The target is a DUF2750 domain-containing protein from Bacillota.

Target sequence: MNQQEFDSVLKQPSAIRYEYFIKKVADYEEVWGLFDAGWATADDGQGNLCIPFFPREEFAKHCAVAEWSRYKPKSIDLYSFIETWLAGMKKDNLKASIFPTNTNTAIVEIDILVTDLHTELEKYE

Starting binder sequence: MKTIEYVAFLENKEKDTLKVVVLLKDDNGKLTSEEYKVSEFLEKYKDRFEELAKKAHVFEEDNNGNVIRPKKLSEDELKELIDKFLKKQ

A model of the two together, with the target as the first chain:
Amino acid sequence: MNQQEFDSVLKQPSAIRYEYFIKKVADYEEVWGLFDAGWATADDGQGNLCIPFFPREEFAKHCAVAEWSRYKPKSIDLYSFIETWLAGMKKDNLKASIFPTNTNTAIVEIDILVTDLHTELEKYE
Amino acid sequence: MKTIEYVAFLENKEKDTLKVVVLLKDDNGKLTSEEYKVSEFLEKYKDRFEELAKKAHVFEEDNNGNVIRPKKLSEDELKELIDKFLKKQ
Repeated sequence: MNQQEFDSVLKQPSAIRYEYFIKKVADYEEVWGLFDAGWATADDGQGNLCIPFFPREEFAKHCAVAEWSRYKPKSIDLYSFIETWLAGMKKDNLKASIFPTNTNTAIVEIDILVTDLHTELEKYE
Repeated sequence: MKTIEYVAFLENKEKDTLKVVVLLKDDNGKLTSEEYKVSEFLEKYKDRFEELAKKAHVFEEDNNGNVIRPKKLSEDELKELIDKFLKKQ
């Protein structure tokens, strides 16, 4: 990914970064998280636990700072993400934090995220 | 040239507002967003409304710019939402 795209997408509102995430993970069929003996988590500001996910390695690495500095980017196959990860997160009442930056994020209910990913994947069939 | 990559409608229920964000991408991959009131969006993109409405998501945005509850609206549902906020502007 070129530097102009990288820098400019980080400046976009969280709604736009969410749509960017959906398109990119469906295209590349992989999702990125932050891992160090366990996956990074964050609080949604209301006491609910969420897991951050990123559309590309570079964006995950960009967030590996401060309390997440020990974490490293790790990819998840998109189909494992949908069938195993998101299913487990729903069972555990976890939400997804999609493409967070230092200013804001998209906090998404699992069923909505699954629906959006499936809808986007249909464009490739 | 610039292409429209995404369109998002951002509703803030606390402020009772609706704004429209259009994401553009140039030939070098640079992304820019344009933010509009509903009336401004309709004036600029009236010839492409049906095309763009089919791909638009509506987000609930808080005052910090966090979004929740993205959903896809039908064209008729989106028109109703837009009409609601045109009456307020």

All the structures and binding changes you will hear about are computed predictions, and none has been measured.

We begin with L31Y, and its predicted effect on binding is positive. In the binder's third strand, L31 rests on the target's S8, V9 and Y20. Tyrosine keeps those contacts and also packs on the target's E5 and Q12, although only the backbone hydrogen bond to S8 remains and the one to Q12 goes. A broad ring probably covers this helical surface better than leucine does. This mutant becomes the best design so far.

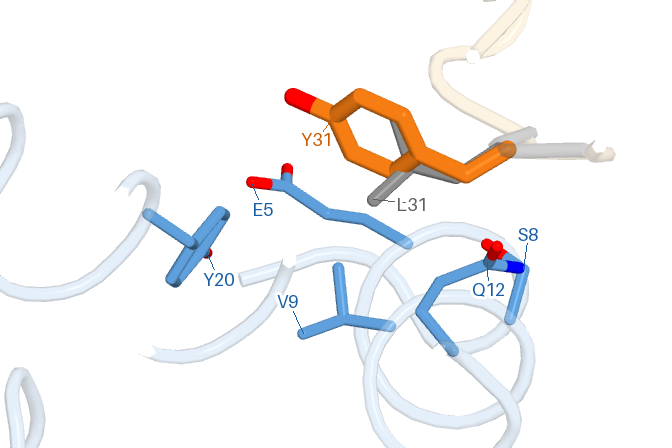
L31Y beside target residues E5, S8, V9, Q12 and Y20, with the old side chain in gray, the new one in orange and the target's residues in blue. Here and below, any dashes link polar atoms that lie close in one sampled model; the description keeps to bonds found in a majority of the models.

Next comes Y6R/N64S, which our calculations indicate strongly disfavors complex formation. In the first strand, Y6 lies against the target's I16 and E19. Arginine forms salt bridges with the target's E19 and E120, but it leaves I16 and approaches the like-charged K123. Loop position 64 keeps its backbone hydrogen bond to the target's N104. Perhaps the new charge pairs cannot repay the lost hydrophobic packing, but we cannot separate the two substitutions. We keep neither.

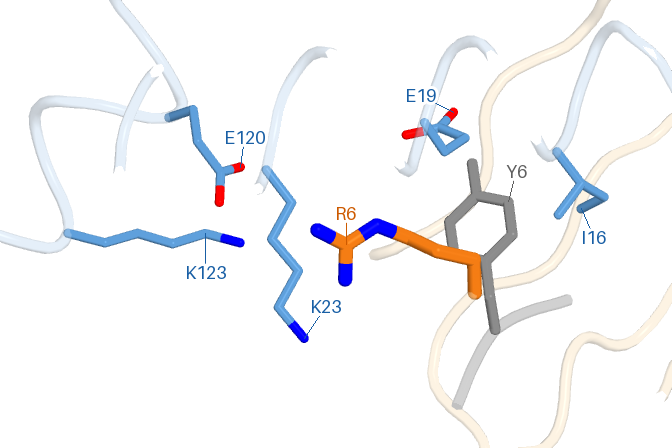
Y6R with target residues I16, E19, K23, E120 and K123.

Now take Y6F/Q89E. The verdict is a predicted gain. Without its hydroxyl, the ring at position 6 packs on the target's E19 and K23, where tyrosine touched I16 and E19. The binder's last residue, 89, makes no lasting contact either way. A less polar ring may sit more comfortably here, though the contacts do not tell us which substitution helps. Both carry forward.

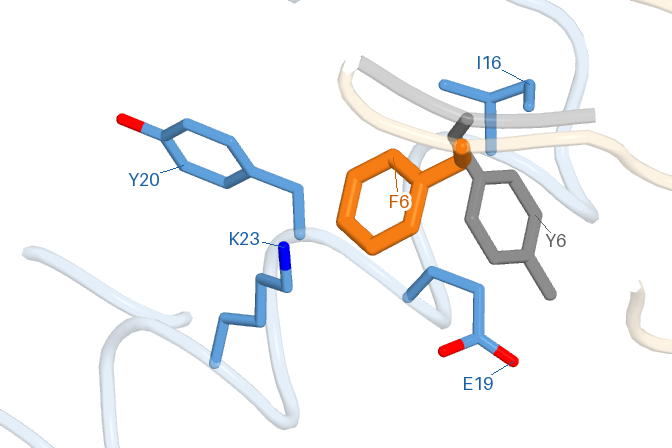
Y6F with target residues I16, E19, Y20 and K23.

Relative to the best design so far, E5S/K30E is expected to bind far worse. Before and after, binder position 5 only grazes the target's K23, and position 30 only grazes its Q4 and S8. The binder's Y31 does lose its packing on S8, but so small a change hardly explains so large a drop. We drop the pair.

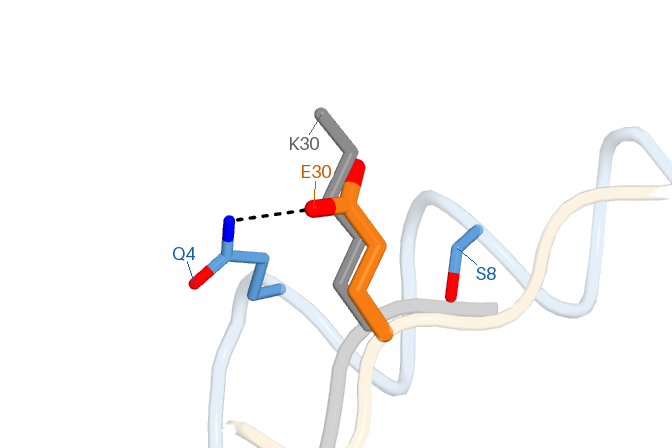
K30E with target residues Q4 and S8.

For G65L, the modelled effect on binding is negative. In the fifth strand, G65 makes a backbone hydrogen bond to the target's S14. Leucine gives that up and packs on the target's G45 and Q46 instead. Neighboring binder residues gain contacts, but N28 and N64 lose their hydrogen bonds to the target. A side chain here seems to force the binder to sit differently, so glycine stays.

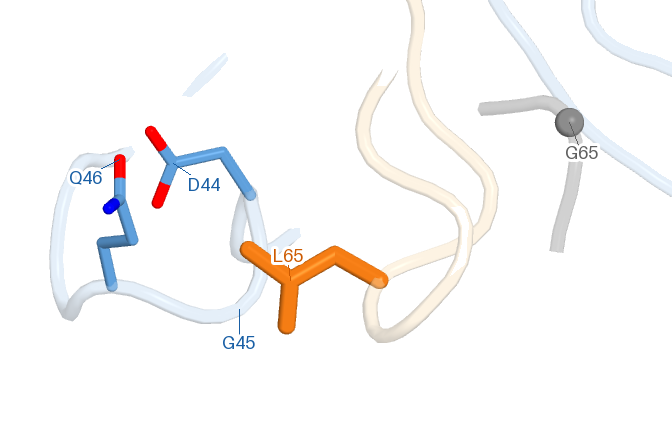
G65L with target residues D44, G45 and Q46, the old binder laid onto the new pose.

Our calculations have Y31D weighing heavily against complex formation. The tyrosine packs on the target's E5, S8, V9 and Y20, whereas aspartate holds no stable contact at all. The binder's F6, L23 and N28 lose contacts too. A short, charged side chain is presumably a poor cover for this partly hydrophobic patch, especially beside a glutamate. We keep tyrosine.

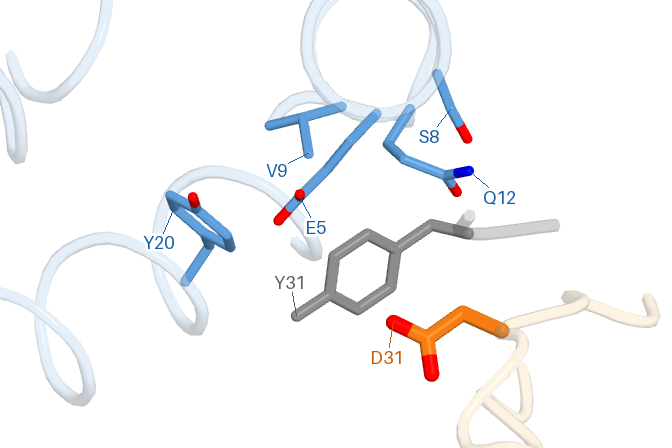
Y31D with target residues E5, S8, V9, Q12 and Y20.

We turn to H57K, where the computed verdict is a gain. In the fourth strand, histidine packs on the target's E19 and hydrogen-bonds to it. Lysine keeps the packing and makes a salt bridge. A few contacts go elsewhere, including one between the binder's K72 and the target's D116, but a long, positive side chain plausibly suits this acidic spot. This is now the best design so far.

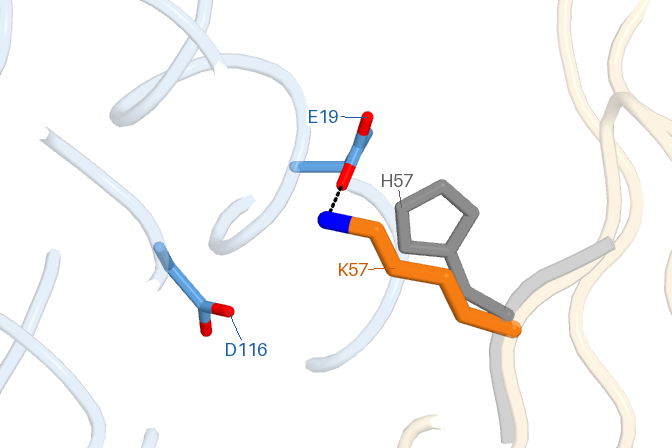
H57K with target residues E19 and D116.

Compared with that design, F6W/V21H is predicted to bind much more weakly. Tryptophan touches the same target residues as phenylalanine, I16 and E19. In the second strand, however, V21 packs on I16, and histidine leaves it for the target's P13. Crowding or added polarity around I16 could be responsible, and either substitution might contribute. Both are discarded.

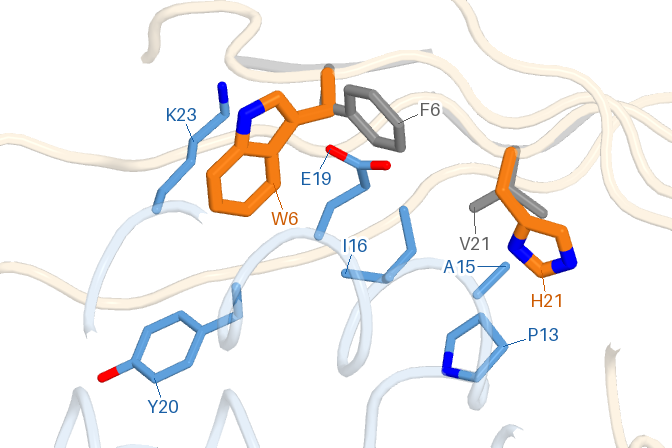
F6W/V21H with target residues P13, A15, I16, E19, Y20 and K23.

The effect of V67L on predicted binding is negative. In the fifth strand, V67 pairs backbone to backbone with the target's T105 and I107 while packing on S14, A15 and A106. Leucine preserves the pairing but trades packing on S14 for the target's Y18, which the binder's F59 then stops touching. The longer side chain may be taking its neighbor's place, and valine is also the better strand former. Valine stays.

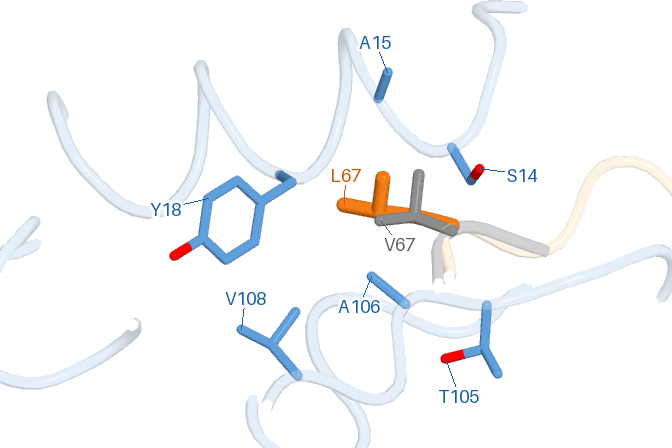
V67L with target residues S14, A15, Y18, T105, A106 and V108.

With F6L, our calculations come out roughly neutral toward complex formation. Leucine packs on the target's I16 and E19 just as phenylalanine does. The binder's F59 picks up a contact with E19, while K57 loses its salt bridge there. Apparently a hydrophobic side chain can do this job without a ring. With nothing gained, we keep phenylalanine.

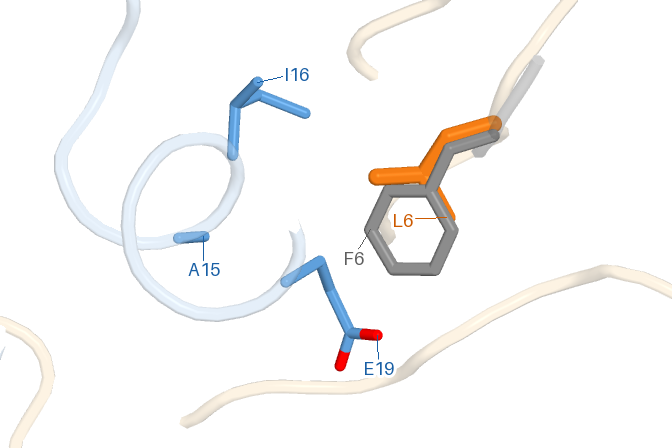
F6L with target residues A15, I16 and E19.

Consider Y31N/N66S. The verdict is a large predicted loss. Tyrosine packs on the target's E5 and Y20, while asparagine merely brushes S8 and Q12. At binder position 66, serine keeps the hydrogen bond to the target's T105 backbone but loses the packing on N104. The pattern at 31 recalls the aspartate mutant, though both substitutions may share the cost. Neither carries forward.

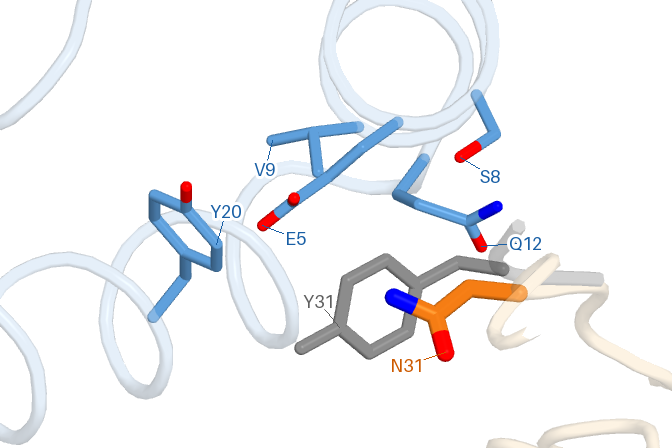
Y31N with target residues E5, S8, V9, Q12 and Y20.

Against the best design so far, V67R/I68V is expected to bind far worse. Arginine still touches the target's T105 and I107, but the backbone pairing with them passes to the binder's V68, along with the packing on S14, A15 and A106. Position 68 had previously only skimmed I107. The binder's N64 and G65 lose their hydrogen bonds too. The strand appears to slip by one residue, perhaps because arginine cannot fit where valine sat. We set this mutant aside.

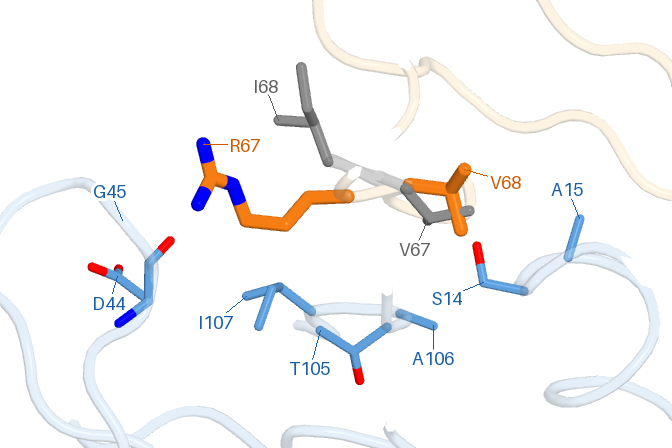
V67R/I68V with target residues S14, A15, D44, G45, T105, A106 and I107, the old binder laid onto the new pose.

The computed effect of Y31F on binding is about neutral. Phenylalanine keeps the packing on the target's E5 and Y20 and the backbone hydrogen bond to S8, and it also packs on S8. That suggests the ring does the work and the hydroxyl adds little. Tyrosine remains.

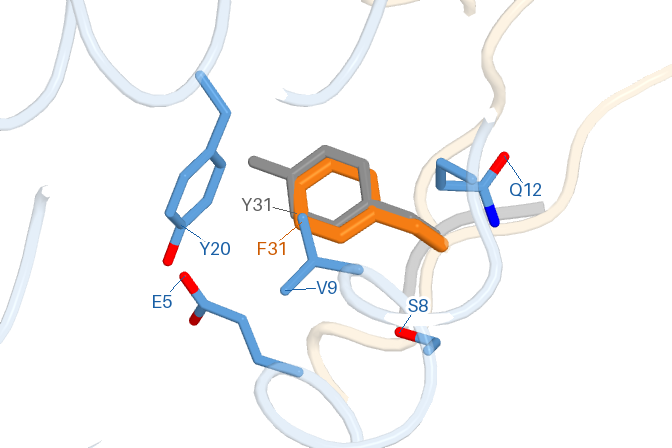
Y31F with target residues E5, S8, V9, Q12 and Y20.

Our calculations indicate that F6Y/V67A disfavors complex formation. The restored tyrosine packs on the target's E19 and K23 but leaves I16. Alanine retains all of valine's contacts, though with less bulk it probably fills the space by the target's A15 and A106 less well. Either substitution could matter, and we keep neither.

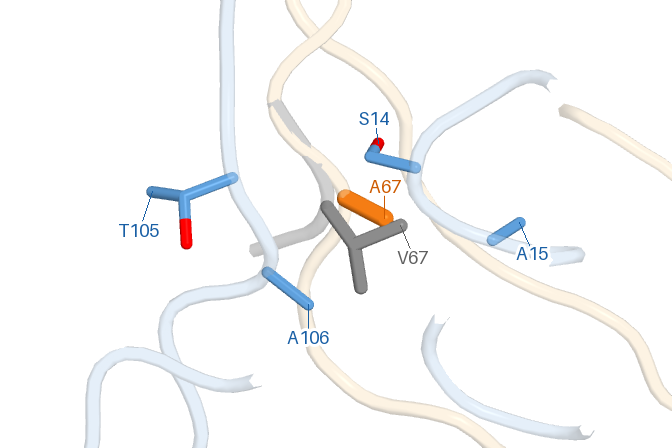
V67A with target residues S14, A15, T105 and A106.

Then we have M1G/I68S, and the verdict is a predicted gain. Binder position 1 has no persistent contact, and position 68 hardly reaches the target's I107 with either side chain. Elsewhere, the binder's Y31 gains a backbone hydrogen bond to the target's Q12 and K57 a salt bridge to D116, while N64, V67 and R69 each lose a contact. These mixed changes give no clear explanation. Both substitutions join the best design so far.

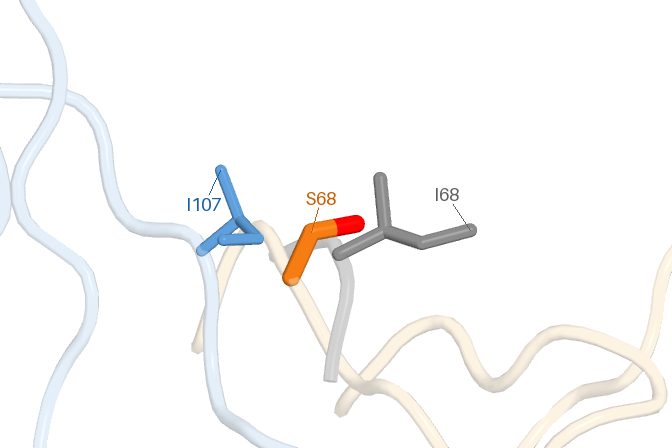
I68S with target residue I107.

Relative to that design, R69M is predicted to bind about the same. In this binder loop, arginine only skims the target's I107, E109 and I112. Methionine packs on I112, a reasonable hydrophobic match, but the added contact brings no evident benefit. Arginine stays.

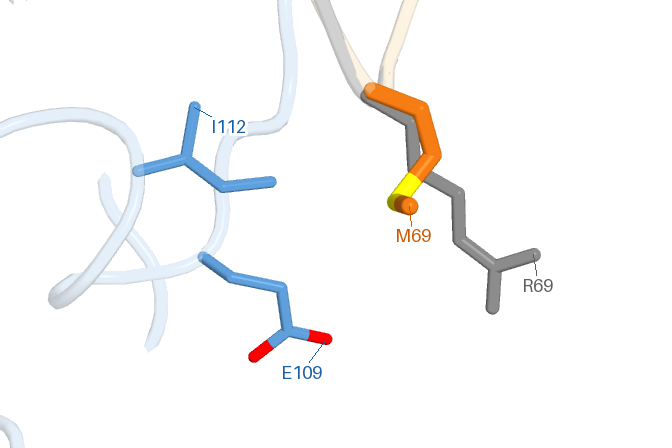
R69M with target residues E109 and I112.

The best design overall therefore carries M1G/Y6F/L31Y/H57K/I68S/Q89E. It is predicted to bind far better than the starting binder, and its modelled interface is a confident one.

Final binder sequence: GKTIEFVAFLENKEKDTLKVVVLLKDDNGKYTSEEYKVSEFLEKYKDRFEELAKKAKVFEEDNNGNVSRPKKLSEDELKELIDKFLKKE

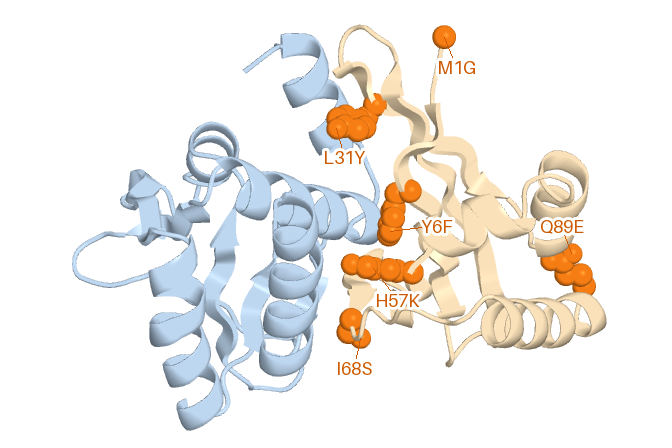
The whole final complex, with the target in pale blue, the binder in pale orange and the side chains that differ from the start as orange spheres.

So what does this target want? The predictions favor an aromatic ring at binder position 31, tyrosine or phenylalanine, over the target's E5, V9 and Y20. Around the target's I16, they favor hydrophobic packing from binder positions 6, 21 and 23, with phenylalanine or leucine at 6. At binder position 57 they prefer lysine to histidine, within reach of the target's E19 and D116.

They also favor keeping the binder's fifth strand paired with the target's T105 and I107, with glycine at 65 and a compact valine at 67. Beside that strand, the binder's F59 and P70 pack around the target's Y18, although neither was varied.

What the predictions discourage is a short polar side chain at binder position 31 and extra bulk at 65 or 67. Arginine or tryptophan at 6 and histidine at 21 deserve caution, bearing in mind that each appeared only alongside another substitution. And a new salt bridge or an extra contact does not by itself mean better predicted binding, particularly if it displaces packing that is already there.